Residue replacements in an antibody Fv against NirD

The target was NirD, the small subunit of an archaeal nitrite reductase.

Target sequence: MVFIEVCSRYEIDKDSSKFININNKELALFNIDNEFFAVDNTCPHQGGSLSEGEIHQEEVTCPLHCWMFNIKSGQCLNIPSIKVKTYKIKVENEKILVDL

Starting Fv, with its heavy chain (HC) and light chain (LC) each numbered sequentially: VH: EVKLHQSGAELVNPGASVKISCKAPGYRFLRMPSEWVKQRPGHGLEWIGEIVPLRGRTNYNEKFKDKATFTADTSSNTAYMQLSSLTSDDSAVYYCAKNDMQYWGQGTTVTVSS VL: DIELTQSPSSMYASLGERVTITCKASQDIGEFLNWFQQKPGKSPKTLIYHATDLMDGVPSRFSGSGSGQDYSLIISSLEFEDMGIYYCLQDSSDRLTFGGGTKLELK

Predicted structure:
């Protein structure tokens, strides 16, 4: 378990997202009601960017073909057997750290 | 159980236009594509195209780009397909479905009189 | 466009028989393939999505298999209510395409 600092918590407004590319991994970070979550940025359907997707409550909609994912669990709402990988996050000293 | 409700059957003259509606419940369905499908009597299913009602984004099967026009009304959660310059080849049952392919409308029969 | 070829185009089968319907894609579609049943005068009903996932309420005698370009719908023991036309659909690209259908009739 290796937590890596990726940004300040203040770089992600409430109910918004941020693209992070670190250590050759592309992540989508979300601030949902002041809790932070990280998933793989690439939609498993056809490679859309989840950090560019529309957020509604705990869900993000991929901009390419509108597949929806629960941000906390990574589960696809359209195809329940599909998930995007989720990452453990912690906040220390106002910094967001991710376990890659 | 989610139900997609389509407008009723249409009997129309050649050269006219018809507009078919497809109503879905809830905000989540505004973000999903509404798929439009044609089925002529004795024929299989044919994809016409799609519209994402919330964004108005459309994607047409090239075969239908000059035949079908998609619009949506977000306040009523309703997608529309207008078919123009109708001929007998346009006589069919038209379905709407949502992109997860789990939900289908009941179909709208369009009959173009001869 | 991605072509889907269903086989057979029609078939007769007996109650209790194992039925297999195939769908071959013109290219790899990454398991983004759905199966539908359509009974006379009714809308299509989704049976299987993502090649193998059963829709809620669909009997367990239905199953799907396959990968790449080759997919199958299997009915382990045919029942009277399984009569109808079965279609596959690919959703691997911006342009959705249906297979030509397989008409299943009881002997």
């Amino acid at each position: 378990m290796v937590f890596i600092e990726v940004c300040s918590r203040y770089e992600i407004d409430k109910d918004s997202s941020k693209f992070i590319n670190i250590n050759n991994k592309e992540l989508a970070l979300f601030n949902i009601d002041n809790e932070f979550f990280a998933v793989d940025n690439t939609c498993p359907h056809q490679g859309g960017s989840l950090s560019e997707g529309e957020i509604h409550q705990e869900e993000v909609t991929c901009p390419l073909h509108c597949w929806m994912f629960n941000i906390k669990s990574g589960q696809c709402l359209n195809i329940p057997s599909i998930k995007v990988k989720t990452y453990k996050i912690k906040v220390e000293n106002e910094k967001i750290l991710v376990d890659l | 159980e989610v139900k997609l409700h389509q407008s009723g059957a249409e009997l129309v003259n050649p050269g006219a236009s018809v507009k078919i509606s497809c109503k879905a419940p809830g905000y989540r369905f505004l973000r999903m594509p509404s798929e439009w499908v044609k089925q002529r009597p004795g024929h299989g299913l044919e994809w016409i195209g799609e519209i994402v009602p919330l964004r108005g984004r459309t994607n047409y099967n090239e075969k239908f780009k000059d035949k079908a026009t998609f619009t949506a009304d977000t306040s009523s959660n309703t997608a529309y397909m207008q078919l123009s310059s109708l001929t007998s080849d346009d006589s069919a049952v038209y379905y709407c479905a949502k992109n997860d392919m789990q939900y289908w409308g009941q179909g709208t029969t369009v009959t173009v009189s001869s | 466009d991605i072509e889907l070829t269903q086989s057979p185009s029609s078939m007769y089968a007996s109650l209790g028989e194992r039925v297999t319907i195939t769908c071959k894609a013109s290219q790899d579609i990454g398991e983004f393939l759905n199966w539908f049943q359509q009974k006379p005068g009714k809308s299509p009903k989704t049976l299987i999505y993502h090649a193998t996932d059963l829709m809620d309420g669909v009997p367990s005698r239905f199953s799907g298999s396959g990968s790449g370009q080759d997919y199958s719908l299997i009915i382990s023991s045919l029942e009277f209510e399984d009569m109808g036309i079965y279609y596959c659909l690919q959703d691997s690209s911006d342009r959705l395409t249906f297979g030509g259908g397989t008409k299943l009739e009881l002997k």

All structures and binding outcomes described here were predicted by computation, and none was measured.

The first mutant combined HC L54F and LC S92D. In the starting design, which served as the template, HC Leu54 grazed target Glu54 and LC Ser92 made a backbone hydrogen bond to target Gln46. The modelled interaction stayed about the same. HC Phe54 packed against target Glu54, which also gained a salt bridge from HC Arg31. LC Asp92 kept the backbone bond, presumably because that bond needed no particular side chain.

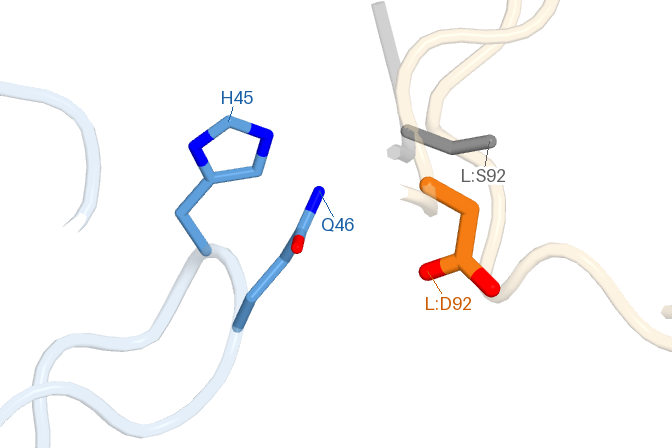
LC S92D beside target His45 and Gln46, with the old side chain gray, the new one orange and target residues blue. In every panel, a dashed line is a polar contact in that particular model; the description keeps to bonds found in a majority of the models.

LC D53F and LC D94N replaced aspartates that hydrogen-bonded to target Ser81 and His65, respectively. This pair was computed to be roughly neutral. LC Phe53 rested against Ser81 and LC Asn94 made only light contact, but new hydrogen bonds from HC Asn99 and LC Ser93 may have offset those lost.

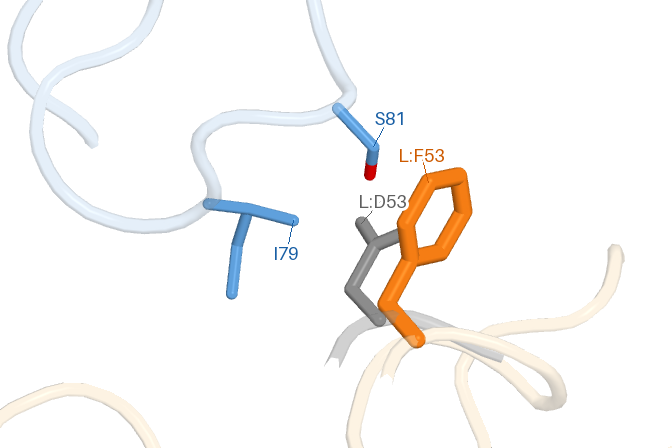
LC D53F beside target Ile79 and Ser81.

HC R31P was paired with LC S92W. HC Arg31 had packed against target His56, formed a salt bridge with Glu59 and hydrogen-bonded to Thr61, while LC Ser92 bonded to target Gln46. The mutant underperformed in silico and could not be placed reliably on the target. Lost arginine contacts, a loop constrained by proline or the bulk of tryptophan could each have contributed.

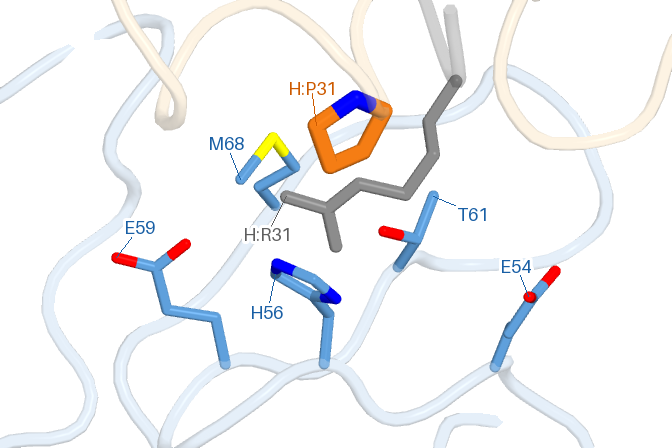
HC R31P among target Glu54, His56, Glu59, Thr61 and Met68.

HC R31Y replaced the same arginine, while LC D94N altered the partner of target His65. The modelled interaction became weaker, and no dependable binding geometry emerged. Since LC D94N had been tolerated in another pair, suspicion fell on the tyrosine, although it was not tested alone.

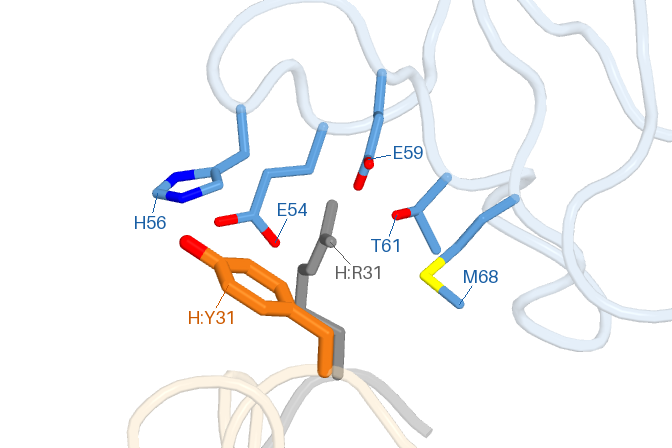
HC R31Y, overlaid on the template's pose, among target Glu54, His56, Glu59, Thr61 and Met68.

Next came HC R28S with LC H50W. HC Arg28 had formed a salt bridge with target Glu59 and lain against Met68, and LC His50 had packed against target Ile79 and Ile82. The combination was computed to be unfavorable, and the arrangement of the complex was uncertain. Serine could not supply the charge, and tryptophan may have crowded the isoleucines.

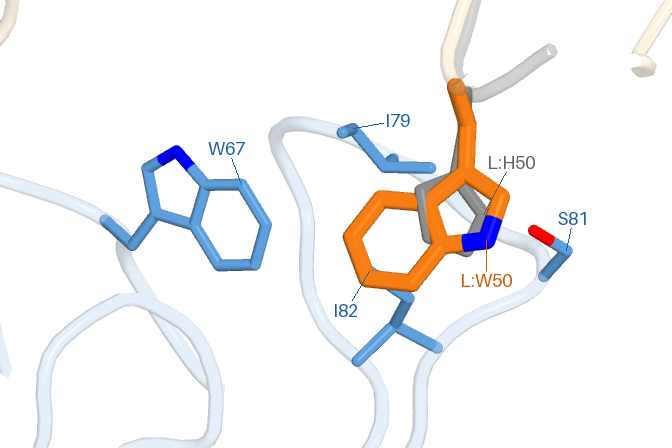
LC H50W near target Trp67, Ile79, Ser81 and Ile82.

HC V52I and LC D53E each added a carbon, the first to a residue touching target Cys66 and the second to the hydrogen-bond partner of target Ser81. In silico, the mutant was about level with the template. HC Ile52 preserved the packing, whereas LC Glu53 only brushed Ser81, again suggesting that this hydrogen bond was dispensable.

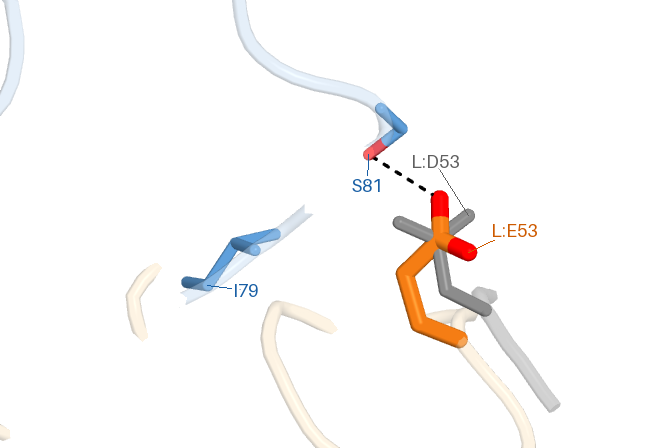
LC D53E beside target Ile79 and Ser81.

HC R55K changed an arginine in marginal contact with target Glu54, and LC D94Y changed the aspartate bonded to target His65. The modelled interaction hardly shifted, so the starting design remained the template. HC Lys55 kept the charge and the faint contact. LC Tyr94 made a backbone hydrogen bond to target Gln46, perhaps compensating for the lost bond to His65.

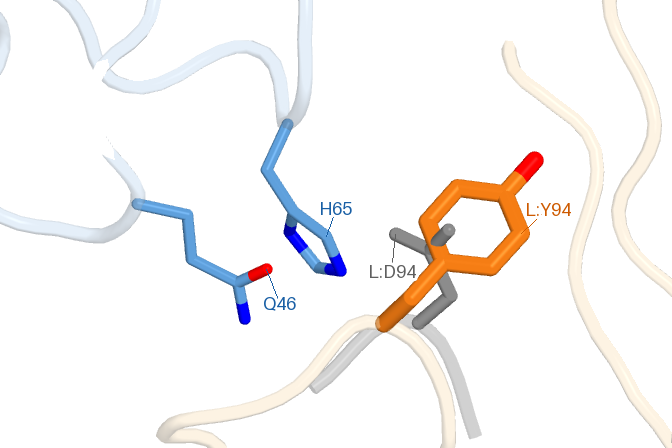
LC D94Y beside target Gln46 and His65.

HC D100N and LC S93G altered the third binding loop of each chain. HC Asp100 had skimmed target Asn78, and LC Ser93 had lightly touched target Gln46 and His65. This mutant outperformed the template in silico and took its place. Both new residues still made only faint contacts, now extending to target Trp67 and Ile79 for HC Asn100 and to target His45 for LC Gly93. Elsewhere, HC Arg28 reached target Leu77 and HC Arg31 lost its bond to target Thr61. These contacts did not clearly explain the gain, though removing a charge near nonpolar residues or freeing the LC backbone may have helped.

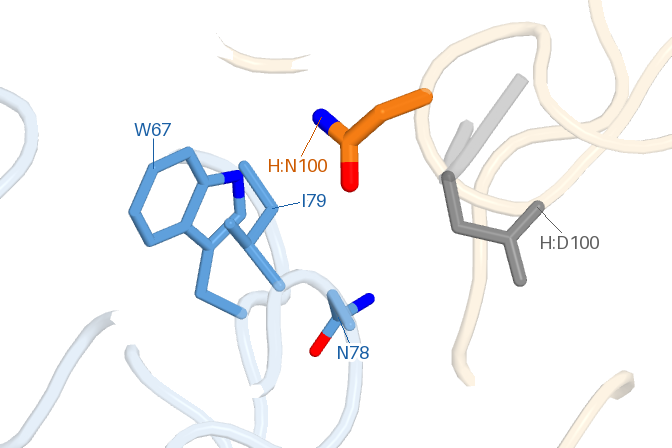
HC D100N near target Trp67, Asn78 and Ile79.

HC R55Y and LC F32V were made on this new template, where HC Arg55 formed a salt bridge with target Glu54 and LC Phe32 lay against target His45 and Trp67. The modelled interaction weakened. Both new residues packed against the same partners, but tyrosine lacked the positive charge and valine offered the target's rings less surface. Either loss might have been responsible.

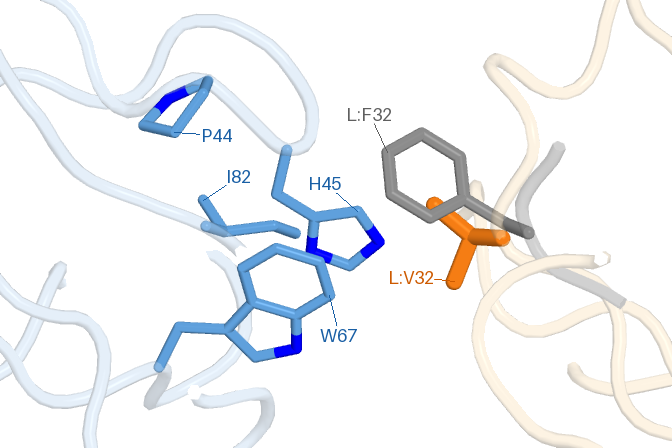
LC F32V among target Pro44, His45, Trp67 and Ile82.

Another mutant carried HC R31E and LC H50Q. HC Arg31 now rested on target His56 and Met68, and LC His50 on target Ile79 and Ile82. The pair was computed to be strongly unfavorable, and no trustworthy complex was obtained. Glutamate may have been repelled by target Glu54 and Glu59, while glutamine may have covered the isoleucines less well than a ring.

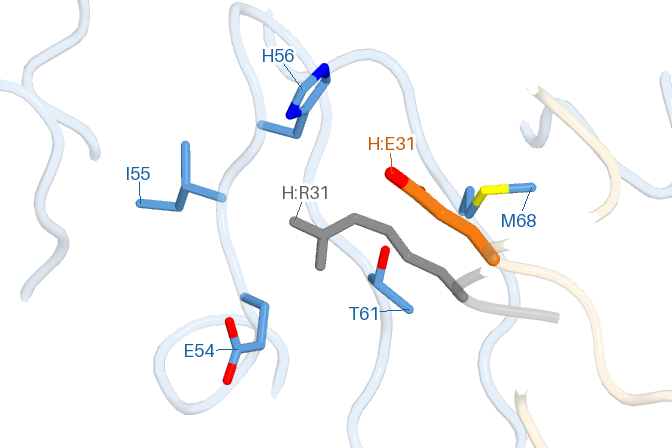
HC R31E among target Glu54, Ile55, His56, Thr61 and Met68.

HC P33K and HC R57H replaced a proline touching target Cys66 and an arginine hydrogen-bonded to the backbone of target Pro63 and Leu64. The result underperformed the template in silico. HC Lys33 still met Cys66, but HC His57 made no lasting contact, probably being too short to reach that backbone. HC Arg28 also lost its salt bridge and packing, so the disturbance extended beyond the replaced residues.

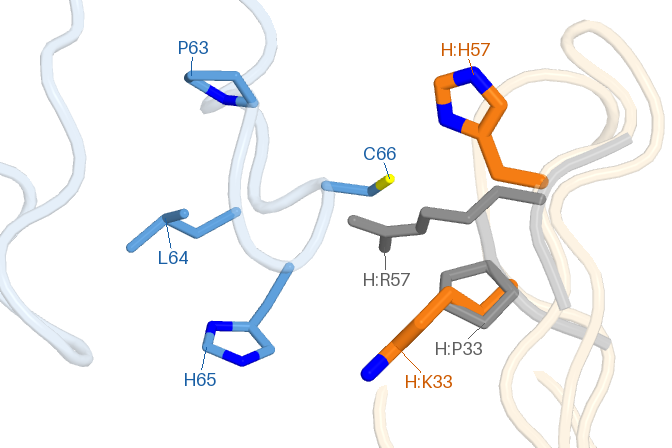
HC P33K and HC R57H along target Pro63, Leu64, His65 and Cys66.

HC R31F was combined with LC S92Y, replacing the arginine on target His56 and Met68 and the serine bonded to target Gln46. The modelled interaction became much stronger, and both replacements entered the template. HC Phe31 retained the arginine's packing partners, while LC Tyr92 packed against Gln46 and made backbone hydrogen bonds to both it and target His45. New hydrogen bonds also joined HC Tyr27 to target Glu59 and HC Asn100 to target Asn78. The two rings may have seated the Fv more snugly, but their contributions could not be separated. Aromatic character alone seemed insufficient, since tyrosine at HC 31 and tryptophan at LC 92 had appeared in unfavorable pairs on the earlier template.

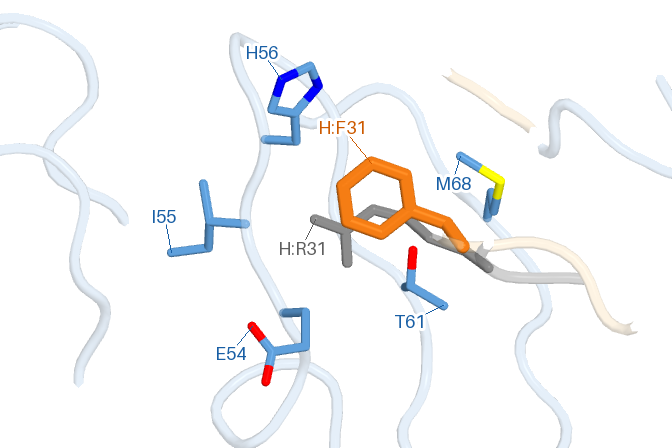
HC R31F among target Glu54, Ile55, His56, Thr61 and Met68.

HC M32Q and LC Y49P followed. HC Met32 had packed against target Met68, and the framework residue LC Tyr49 against target Ile79 and Pro80. The pair was computed to be favorable and was carried forward. HC Gln32 only grazed Met68, and LC Pro49 only grazed Ile79, although HC Asn100 gained packing against target Asn78. With both replaced positions making less contact, the improvement had no evident structural explanation.

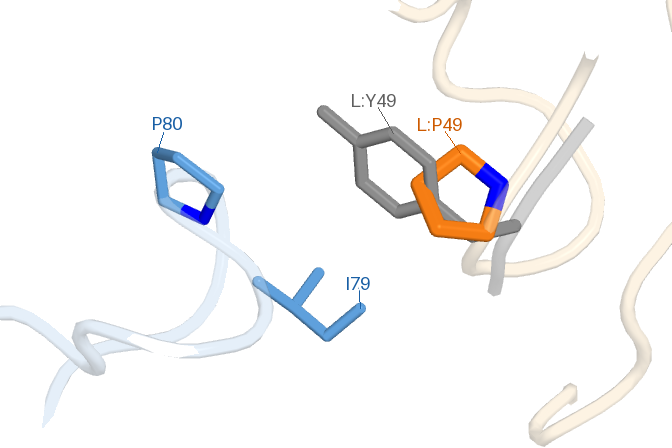
LC Y49P beside target Ile79 and Pro80.

HC Y27N was tested with HC S34T. HC Tyr27 had lain against target His56 and bonded to Glu59, whereas HC Ser34 had no persistent contact. The computed outcome was essentially unchanged, and the template was kept. Neither new residue engaged the target consistently, suggesting that the tyrosine's contacts contributed little.

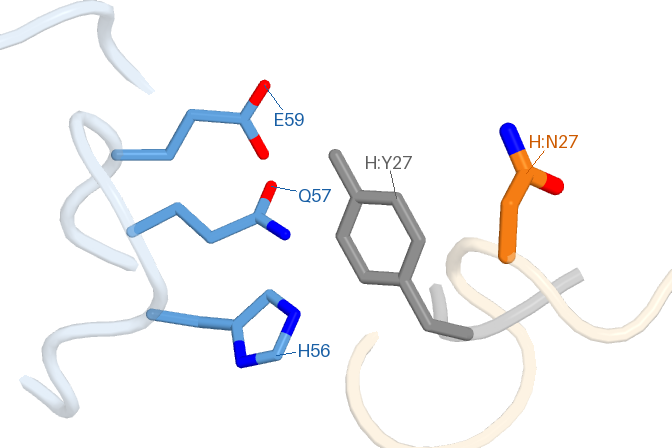
HC Y27N near target His56, Gln57 and Glu59.

HC R57I and LC D53Q replaced the arginine bonded to the backbone of target Pro63 and Leu64 and the aspartate bonded to target Ser81. In silico, this mutant underperformed. HC Ile57 fell out of regular contact, LC Gln53 packed against Ser81, and HC Asn100 lost its packing on target Trp67. Because LC 53 had tolerated other replacements, the likelier cause was that an isoleucine side chain could not donate hydrogen bonds.

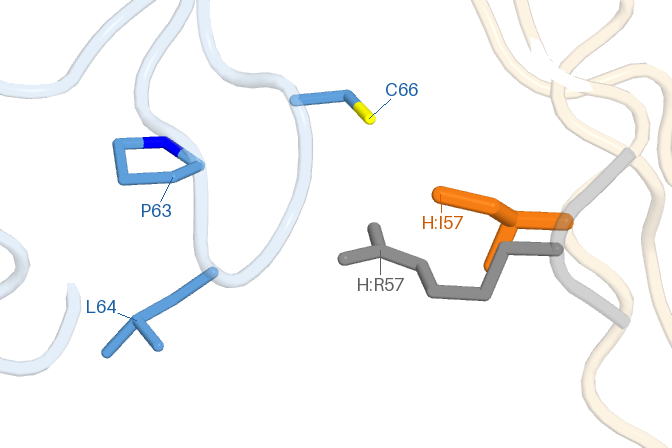
HC R57I near target Pro63, Leu64 and Cys66.

HC R28Y was joined with LC F32I. HC Arg28 had paired with target Glu59 and touched Met68, while LC Phe32 had packed against target His45, Trp67 and Ile82. The modelled interaction grew much weaker. HC Tyr28 held no stable contact, and LC Ile32 kept His45 and Trp67 but lost Ile82. Losing the salt bridge and the LC ring together probably outweighed new contacts from HC Gln32 to target Cys66, Met68 and Asn78.

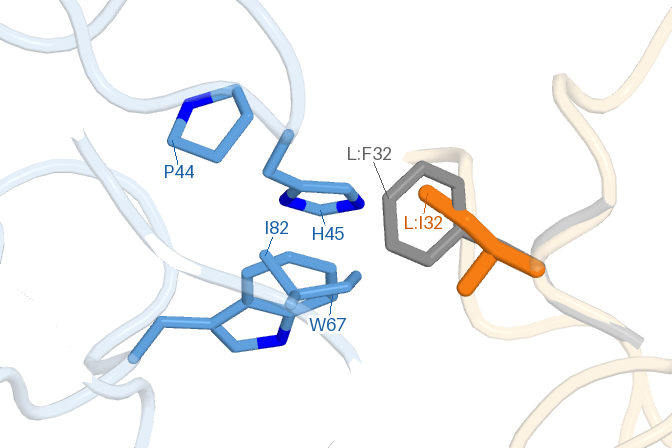
LC F32I among target Pro44, His45, Trp67 and Ile82.

The best design therefore carried HC R31F, M32Q and D100N with LC Y49P, S92Y and S93G. It far outperformed the starting Fv in silico, and its interface was predicted with confidence.

Final sequence: VH: EVKLHQSGAELVNPGASVKISCKAPGYRFLFQPSEWVKQRPGHGLEWIGEIVPLRGRTNYNEKFKDKATFTADTSSNTAYMQLSSLTSDDSAVYYCAKNNMQYWGQGTTVTVSS VL: DIELTQSPSSMYASLGERVTITCKASQDIGEFLNWFQQKPGKSPKTLIPHATDLMDGVPSRFSGSGSGQDYSLIISSLEFEDMGIYYCLQDYGDRLTFGGGTKLELK

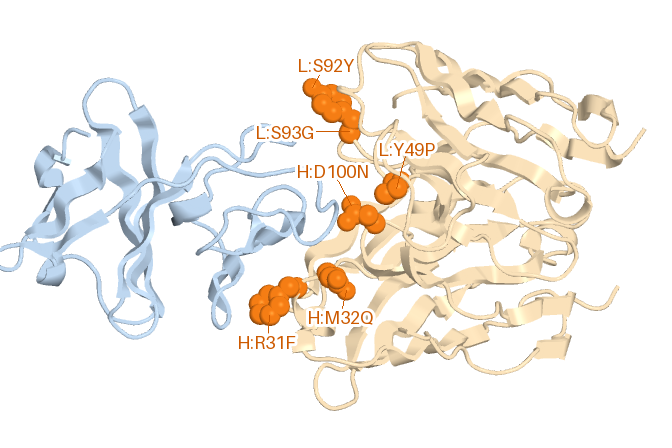
The final complex, with the target pale blue, the binder pale orange and side chains that differ from the start as orange spheres.

Overall, the predictions favored arginine at HC 28 to pair with target Glu59, arginine at HC 57 to reach the backbone of target Pro63 and Leu64, and a positive charge at HC 55 near target Glu54. For packing, they favored HC Phe31 on target His56, LC Phe32 on target His45 and Trp67, LC His50 on target Ile79 and Ile82, and LC Tyr92 on target Gln46. Neutral HC Asn100 beside target Asn78 was favored together with LC Gly93, as was HC Gln32 with LC Pro49. Positions HC 27, 52 and 54 and LC 53 and 94 appeared more tolerant.

The predictions argued against removing those positive charges, exchanging LC Phe32 for a smaller aliphatic residue, putting tryptophan or glutamine at LC 50, or putting proline, tyrosine or especially glutamate at HC 31. Because every mutant held two replacements, each preference for a single position remained an inference.